# Swapping side chains on a nanobody against a bacterial CGGC domain-containing protein

The target was a CGGC domain-containing protein from bacteria.

Target sequence: MMTKVGIIGCKLRWDMGCPRYSSHVSCFLACMNKKGAFSNLEDPVVVSFCSCNGCPGKGRFEKAEIMKNDLKVDVIMLASCCYKPPKCTNIDQSARDIEEKLKIRVIRGTVTESCGEMSSKK

Starting nanobody, numbered sequentially and not by an antibody scheme: EVQLVESGGGLVQPGGSLRLSCAASGFTFSEWDMSWVRQAPGKGLEWIGRIWPYGKTNYNPSLQSLVTISRDNSKNTLYLQMNSLRAEDTATYYCARETWDIEESDHWGQGTTVTVSS

Predicted starting complex, target first:
Amino acid sequence: MMTKVGIIGCKLRWDMGCPRYSSHVSCFLACMNKKGAFSNLEDPVVVSFCSCNGCPGKGRFEKAEIMKNDLKVDVIMLASCCYKPPKCTNIDQSARDIEEKLKIRVIRGTVTESCGEMSSKK
Amino acid sequence: EVQLVESGGGLVQPGGSLRLSCAASGFTFSEWDMSWVRQAPGKGLEWIGRIWPYGKTNYNPSLQSLVTISRDNSKNTLYLQMNSLRAEDTATYYCARETWDIEESDHWGQGTTVTVSS
């Protein structure tokens, strides 16, 4: 059963892309290879990938709302780049707000295993 | 073996300037983005900025007016120019080859310490 994924990344680093590659590639590779936080999802397919509109997390909730309601994603993932220093200051609150108000699963991390209670480093 | 070695740290007065260097070996330096990161005593890591192979830069907005990152690919060397230094800029400064590739780890130098004190 296909899991439709929406990913929201960090605006601070967005314009330069992933290190070495100059584009946003690492989340797609993790998804294609079922690695990191994708490893526990059934047939994950990324259907939308964006950043917030600026620090701290401007517009993120609204983009998540569109992903859930209009694009019909099954899960929203907050990309690992949101967690590398400097960590987005409101990322944890955004995750809670999206889960509680939109009633959709939020996964904290993409190329790394989940960041938080469900995270394990393996 | 990837190695990154920072140098140029030391004691500097408030308002002063300092240029740090990072010597890179064990990889094709000219093909990689490089970053500077710092850690003030008792605090977490703070990202300073990143530089692309061809020289485009992206800075932490809070430090943008104080720092300039440059590189010399012919010498495999990364530079951090810091101006108008303040006591709050006291930190250990690290150069890094960062990655988001799940199969490759970040590489960090041992750091060089900058102390800003009158």
């Amino acid at each position: 059963m296909m899991t439709k994924v929406g990913i929201i990344g960090c605006k601070l680093r967005w314009d330069m892309g992933c290190p070495r590659y100059s584009s946003h590639v690492s989340c797609f590779l993790a998804c294609m290879n079922k690695k990191g936080a994708f490893s526990n999802l059934e047939d994950p397919v990324v259907v939308s990938f964006c950043s917030c509109n600026g620090c701290p997390g401007k517009g993120r909730f609204e983009k998540a709302e569109i992903m859930k309601n209009d694009l019909k994603v099954d899960v929203i993932m907050l990309a690992s780049c949101c967690y590398k220093p400097p960590k987005c200051t409101n990322i944890d609150q955004s995750a809670r707000d999206i889960e509680e108000k939109l009633k959709i699963r939020v996964i904290r991390g993409t190329v790394t295993e989940s960041c938080g209670e469900m995270s394990s480093k393996k | 073996e990837v190695q990154l070695v920072e140098s140029g740290g030391g004691l500097v007065q408030p308002g002063g300037s300092l240029r740090l260097s990072c010597a890179a070996s064990g990889f094709t330096f000219s093909e990689w983005d490089m970053s500077w990161v710092r850690q003030a005593p008792g605090k977490g890591l703070e990202w300073i900025g990143r530089i692309w192979p061809y020289g485009k830069t992206n800075y932490n907005p809070s430090l943008q007016s104080l720092v300039t990152i440059s590189r010399d690919n012919s010498k495999n060397t990364l530079y951090l120019q810091m101006n108008s230094l303040r006591a709050e800029d006291t930190a250990t400064y690290y150069c890094a080859r960062e990655t988001w590739d799940i199969e490759e780890s970040d590489h960090w130098g041992q750091g060089t310490t900058v102390t800003v004190s009158s």

Every structure and binding outcome here was predicted by computer, and none was measured.

## Round 1: arginine in place of Trp52

Trp52, in the nanobody's CDR2 loop, rested against the target's Met16. With arginine there, the complex was predicted to form less readily, so the starting design remained the current lead. The variant had no reliable modelled structure, but a charged side chain was probably a poor partner for greasy methionine.

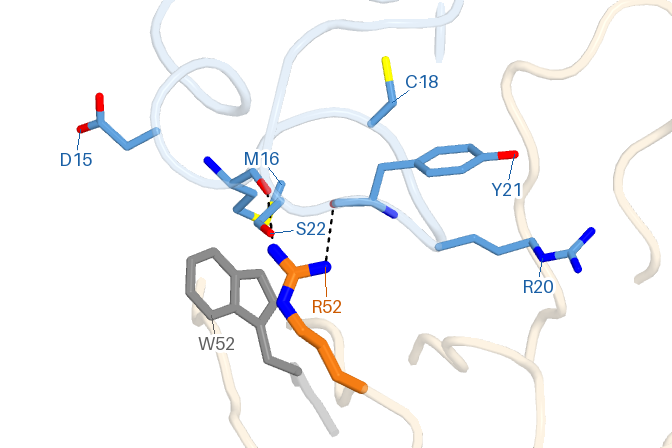
Arginine in place of Trp52, with the old side chain gray, the new one orange and target residues, including Met16 and Ser22, blue. In every panel, a dashed line is a polar contact in that particular model; some don't hold up in repeat predictions, and the text doesn't count them.

## Round 2: asparagine in place of Asp33

Asp33 in CDR1 touched the target's Pro19 and hydrogen-bonded to the backbone of its Arg20. Following the swap to asparagine, predicted binding was reduced. No dependable pose emerged. Since the two side chains are nearly the same shape, aspartate's charge or hydrogen-bonding pattern may have mattered.

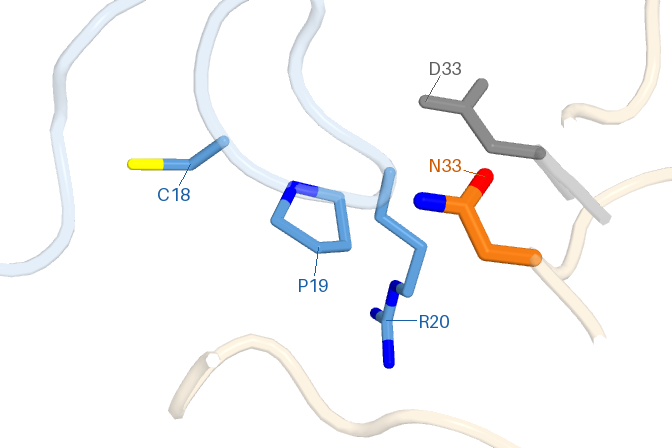
Asparagine in place of Asp33, beside the target's Cys18, Pro19 and Arg20.

## Round 3: serine in place of Asn58

Asn58 in CDR2 lay against the target's Met16. In the serine variant, computed recognition of the target was poorer than in the current lead. Its placement was uncertain, though serine may have been too short to reach the methionine.

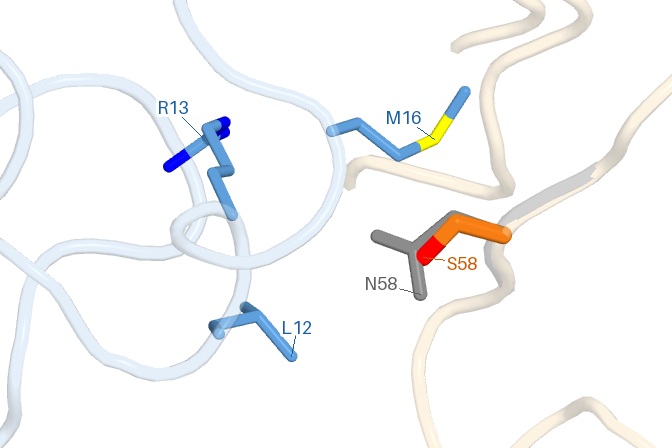
Serine in place of Asn58, overlaid on the earlier pose near the target's Leu12, Arg13 and Met16.

## Round 4: isoleucine in place of Glu98

Glu98 in CDR3 only grazed the target's Pro19 and Lys84. As a result of the swap to isoleucine, predicted affinity fell. There was no trustworthy structure to inspect, and the glutamate's faint contacts did not explain the loss.

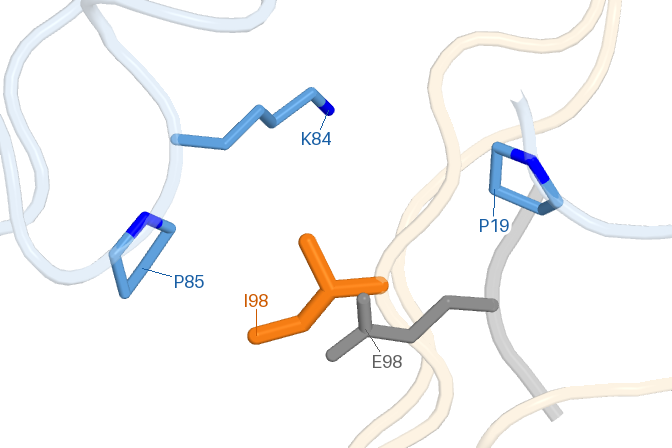
Isoleucine in place of Glu98, with the target's Pro19, Lys84 and Pro85.

## Round 5: phenylalanine in place of Asp33

This swap put an aromatic ring where the nanobody's Asp33 met the target's Pro19 and the Arg20 backbone. The modelled outcome for engagement was a loss. The variant found no convincing pose, plausibly because phenylalanine is bulky and its ring cannot replace the hydrogen bond.

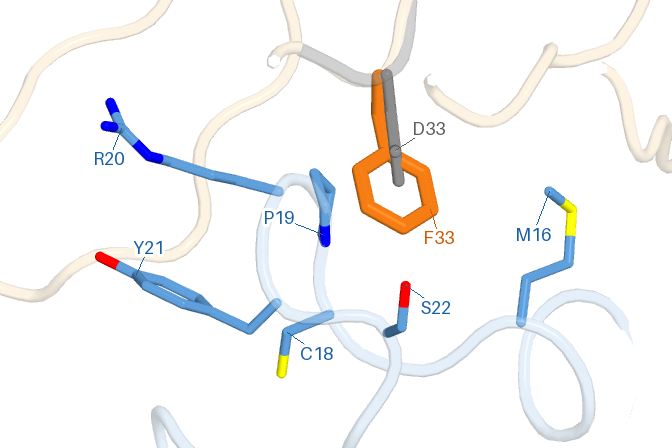
Phenylalanine in place of Asp33, overlaid on the earlier pose near the target's Pro19 and Arg20.

## Round 6: glutamate in place of Trp100

Trp100 in CDR3 sat among the target's Arg13, Cys18, Pro19, Ser80, Cys81 and Lys84, with a backbone hydrogen bond to its Ser26. Here glutamate was examined, and predicted binding was essentially unaffected, leaving the current lead in place. The new contacts could not be assigned, but the tie suggested that the big ring contributed less than its surroundings implied.

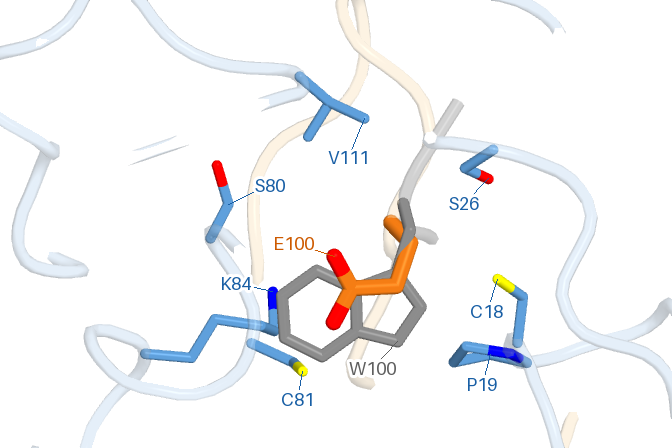
Glutamate in place of Trp100, among target residues including Pro19, Cys81 and Lys84.

## Round 7: tyrosine in place of Trp32, proline in place of Ile102

Trp32 in CDR1 leaned on the target's Arg20, while Ile102 in CDR3 touched the target's Lys35 and Val111. With tyrosine and proline in their places, the complex was expected to form less readily. No clear pose resulted. Proline might have constrained the loop, but this round could not separate the swaps.

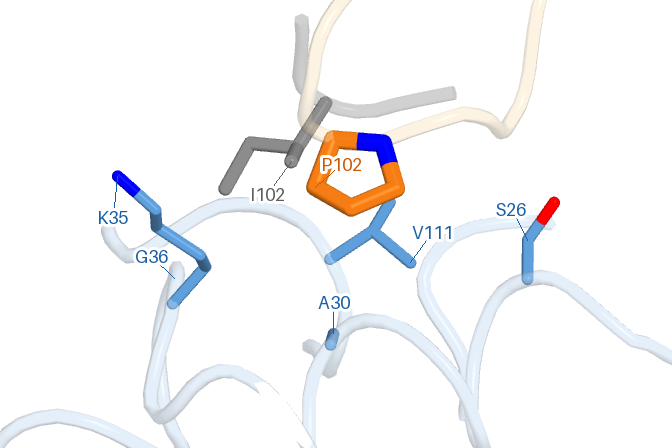
Proline in place of Ile102, near the target's Ala30, Lys35 and Val111.

## Round 8: leucine in place of Trp100

The nanobody's Trp100 occupied the site bordered by the target's Arg13, Cys18, Pro19, Ser80, Cys81 and Lys84. Following the swap to leucine, predicted binding was enhanced, and this variant became the current lead.

Leucine gave up the target's Arg13 and Cys18 but kept the other neighbours and the backbone hydrogen bond to Ser26. A smaller hydrophobic side chain probably fitted the site more comfortably.

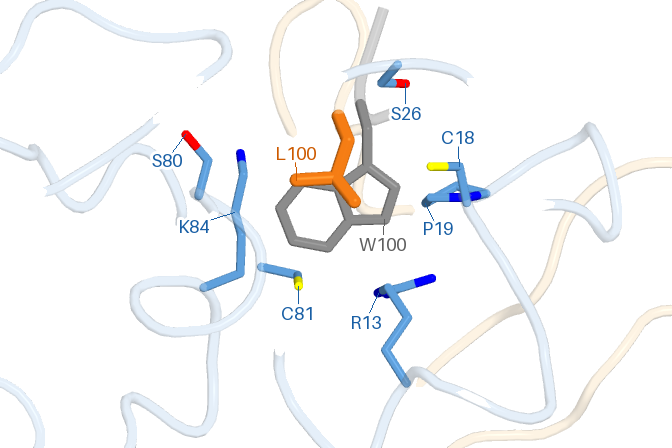
Leucine in place of Trp100, with target residues including Pro19, Ser26, Ser80, Cys81 and Lys84.

## Round 9: tryptophan in place of Ile102

In the current lead, Ile102 contacted the target's Ala30 and Lys35. The tryptophan variant's computed recognition was about equal, and it was not kept. The ring also reached the target's Leu29 and Asn33, but the nanobody's Asp101 lost its hydrogen bond to the target's Tyr21. Those changes may have cancelled out.

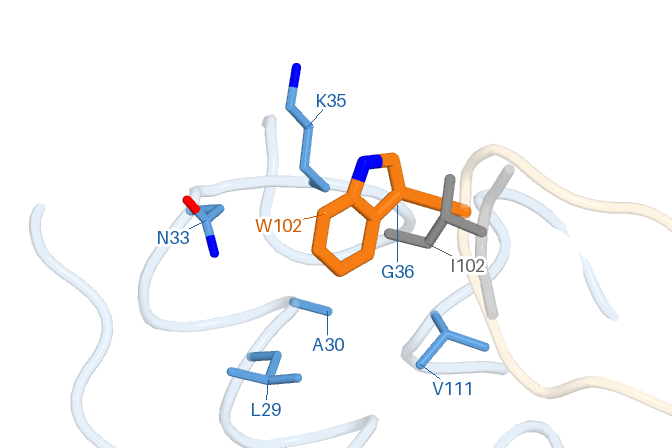
Tryptophan in place of Ile102, beside the target's Leu29, Ala30, Asn33 and Lys35.

## Round 10: isoleucine in place of Leu100

The nanobody's Leu100 nestled against the target's Pro19, Ser80, Cys81 and Lys84. Exchanging it for isoleucine cost predicted affinity. The pose was unresolved, but the two residues are isomers, so shape was the likely cause: isoleucine branches closer to the backbone.

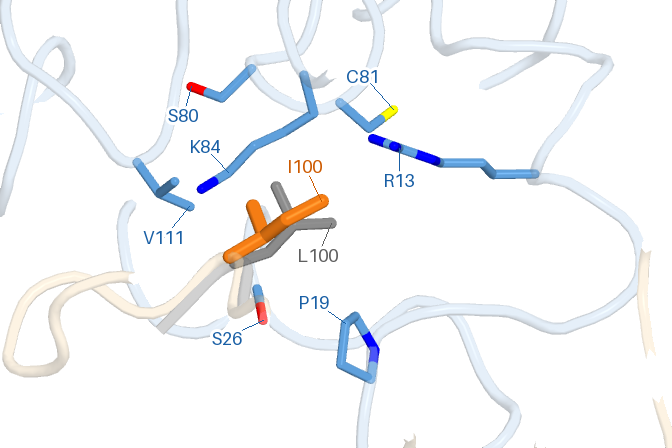
Isoleucine in place of Leu100, near the target's Pro19, Ser80, Cys81 and Lys84.

## Round 11: leucine in place of Asp33, tyrosine in place of Trp52

The current lead's Asp33 touched the target's Pro19, and its Trp52 lay against the target's Met16 and Ser22, hydrogen-bonding to the latter. The modelled outcome of introducing leucine and tyrosine together was a large loss of engagement. No credible structure emerged. Earlier results at position 33 cast suspicion on leucine, although tyrosine could have contributed.

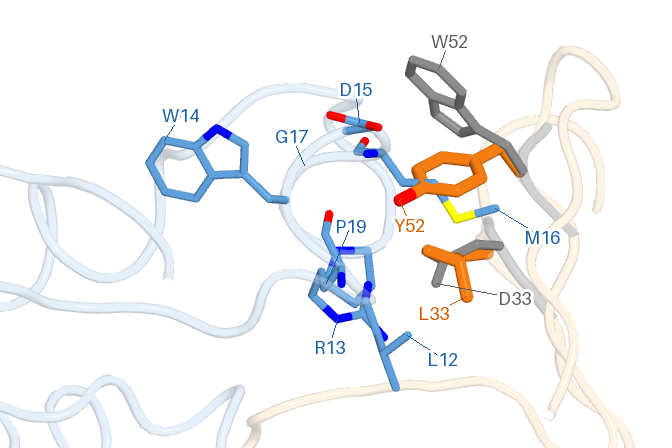
Leucine in place of Asp33 and tyrosine in place of Trp52, overlaid on the earlier pose near the target's Arg13, Met16 and Pro19.

## Round 12: arginine in place of Glu31

Glu31 in CDR1 merely brushed the target's Arg20. Here a charge reversal to arginine was examined. It enhanced predicted binding and joined Leu100 in the current lead.

The new arginine likewise hardly met the target's Arg20. Elsewhere, the nanobody's Glu98 picked up the target's Pro85, while its Trp47 and Trp52 stopped packing against the target's Leu12 and Ser22, respectively. These contacts offered no clear explanation for the gain.

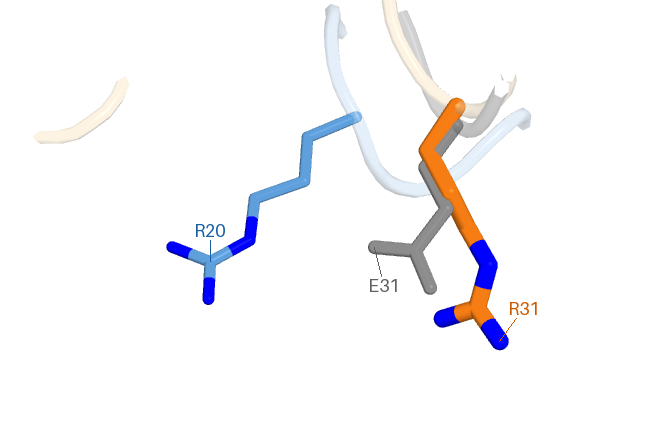
Arginine in place of Glu31, with the target's Arg20.

## Round 13: asparagine in place of Trp52, lysine in place of Tyr54

In CDR2, Trp52 still rested on the target's Met16, whereas Tyr54 made no lasting contact. With asparagine and lysine in their places, the complex was predicted to form more readily, and both swaps were carried forward.

Asn52 kept the methionine contact, Lys54 found no steady partner, and the nanobody shifted. Its Asp33 traded a salt bridge with the target's Arg13 for a hydrogen bond to the Arg20 backbone. In the framework, Leu45 moved from the target's Met118 to Pro86, and Trp47 regained the target's Leu12. The nanobody's Trp32 left the target's Pro19. This reseating may have produced the gain, but neither swap could be credited alone.

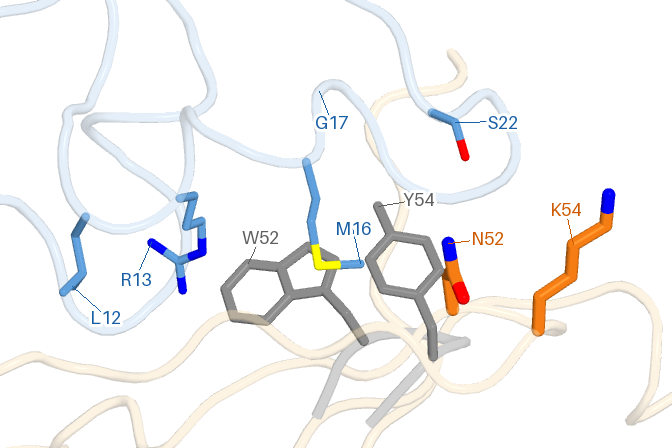
Asparagine in place of Trp52 and lysine in place of Tyr54, with target residues including Leu12, Met16 and Ser22.

## Round 14: arginine in place of Leu100

The nanobody's Leu100 now touched the target's Cys18, Pro19, Ser80, Cys81 and Lys84. Following the swap to arginine, predicted binding was sharply reduced.

Arginine lay outside that site, against the target's like-charged Arg20, which lost its contacts with the nanobody's Trp32 and Asp101. The nanobody's Glu98 switched its salt bridge from the target's Arg13 to Lys84. The site apparently could not house a long, positive side chain.

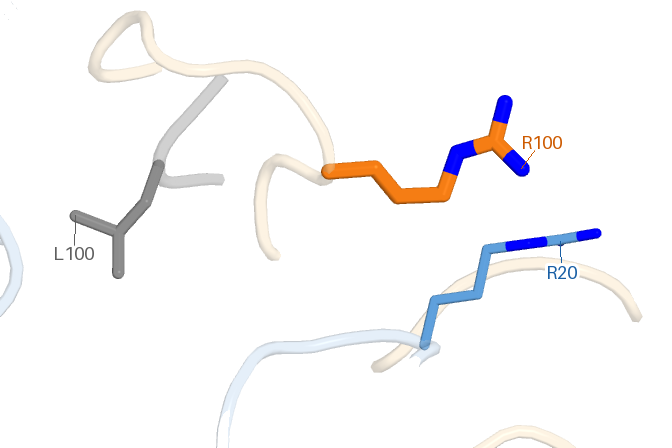
Arginine in place of Leu100 beside the target's Arg20, with the old nanobody overlaid on the new pose.

## Round 15: isoleucine in place of Asp101, serine in place of Ile102

In CDR3, Asp101 formed a salt bridge with the target's Arg20 and a hydrogen bond with its Tyr21, while Ile102 touched the target's Ala30, Lys35 and Val111. In the variant with isoleucine and serine, computed recognition roughly matched the current lead, which stayed.

Ile101 still leaned on the target's Tyr21, and Ser102 touched the target's Lys35 and hydrogen-bonded to its Val111 backbone. The nanobody's Glu104 took over the Arg20 salt bridge, perhaps compensating for the missing aspartate.

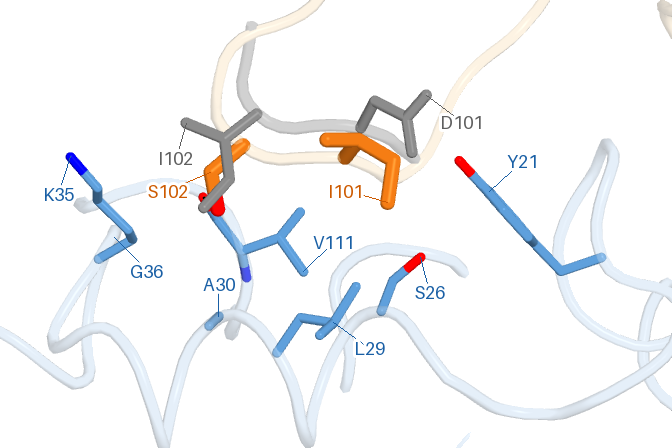
Isoleucine in place of Asp101 and serine in place of Ile102, near the target's Tyr21, Lys35 and Val111.

## Round 16: tyrosine in place of Trp32

The nanobody's Trp32 lay against the target's Arg20. With tyrosine there, predicted affinity was neither gained nor lost to any clear degree, and the swap was not kept. Tyrosine made the same contact, suggesting that either ring would serve. That pointed to proline as the trouble in round 7, albeit in a different background.

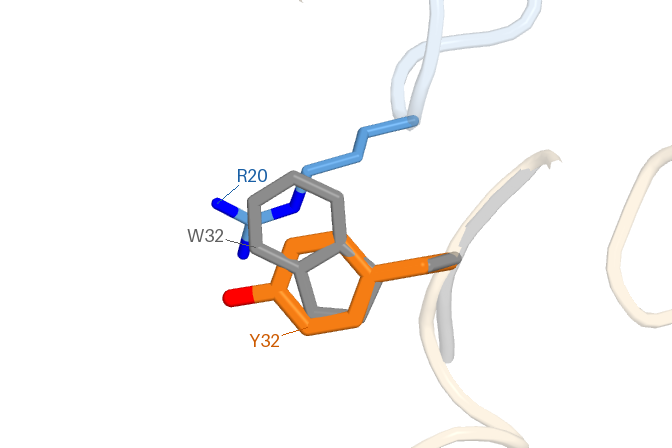
Tyrosine in place of Trp32, beside the target's Arg20.

## Round 17: phenylalanine in place of Asp33

Phenylalanine was tried again, now in the current lead, where Asp33 met the target's Pro19 and the Arg20 backbone. The modelled outcome was a large loss of engagement. Again no reliable pose appeared, consistent with a position that needed a small, acidic side chain.

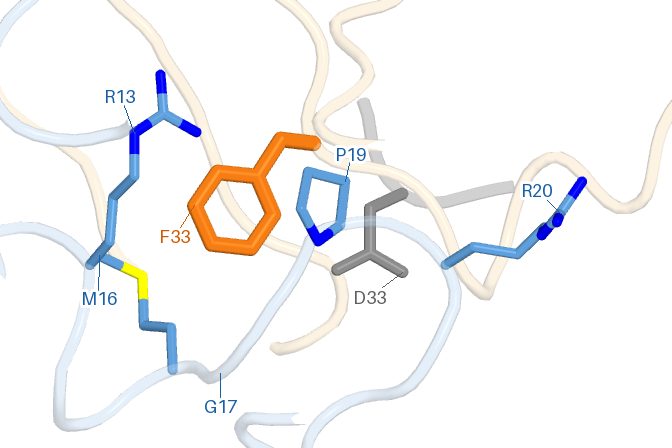
Phenylalanine in place of Asp33, with target residues including Arg13, Pro19 and Arg20.

## The final design

The best design came from round 13 and was predicted to bind far better than the start. It carried arginine in place of Glu31, asparagine in place of Trp52, lysine in place of Tyr54 and leucine in place of Trp100, and its interface was modelled with confidence.

Final sequence: EVQLVESGGGLVQPGGSLRLSCAASGFTFSRWDMSWVRQAPGKGLEWIGRINPKGKTNYNPSLQSLVTISRDNSKNTLYLQMNSLRAEDTATYYCARETLDIEESDHWGQGTTVTVSS

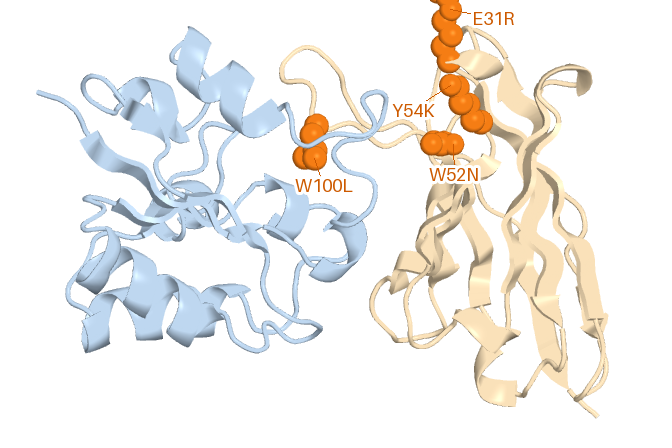
The final complex, with the target pale blue, the nanobody pale orange and side chains that differ from the start as orange spheres.

## What this target wants from a binder

The predictions favored leucine at nanobody position 100, against the target's Cys18, Pro19, Ser80, Cys81 and Lys84, and aspartate at 33, against the target's Pro19 and Arg20 backbone. Around the target's Met16, they favored asparagine at 58 and at 52, the latter tested only alongside Lys54. Arginine was preferred at 31, for unclear reasons.

In the final model, the acidic CDR3 residues Glu98, Asp101 and Asp106 paired with the target's Arg13, Arg20 and Lys84. Framework residues Leu45 and Trp47, never varied, covered the target's Pro86. There was latitude at nanobody position 32 for either tryptophan or tyrosine, and at 102 for tryptophan or, alongside Ile101, serine.

The predictions argued against replacing the nanobody's Asp33, even with asparagine, and against arginine at 52, serine at 58, isoleucine at 98 and probably proline at 102. At position 100, they favored avoiding tryptophan, isoleucine and especially arginine.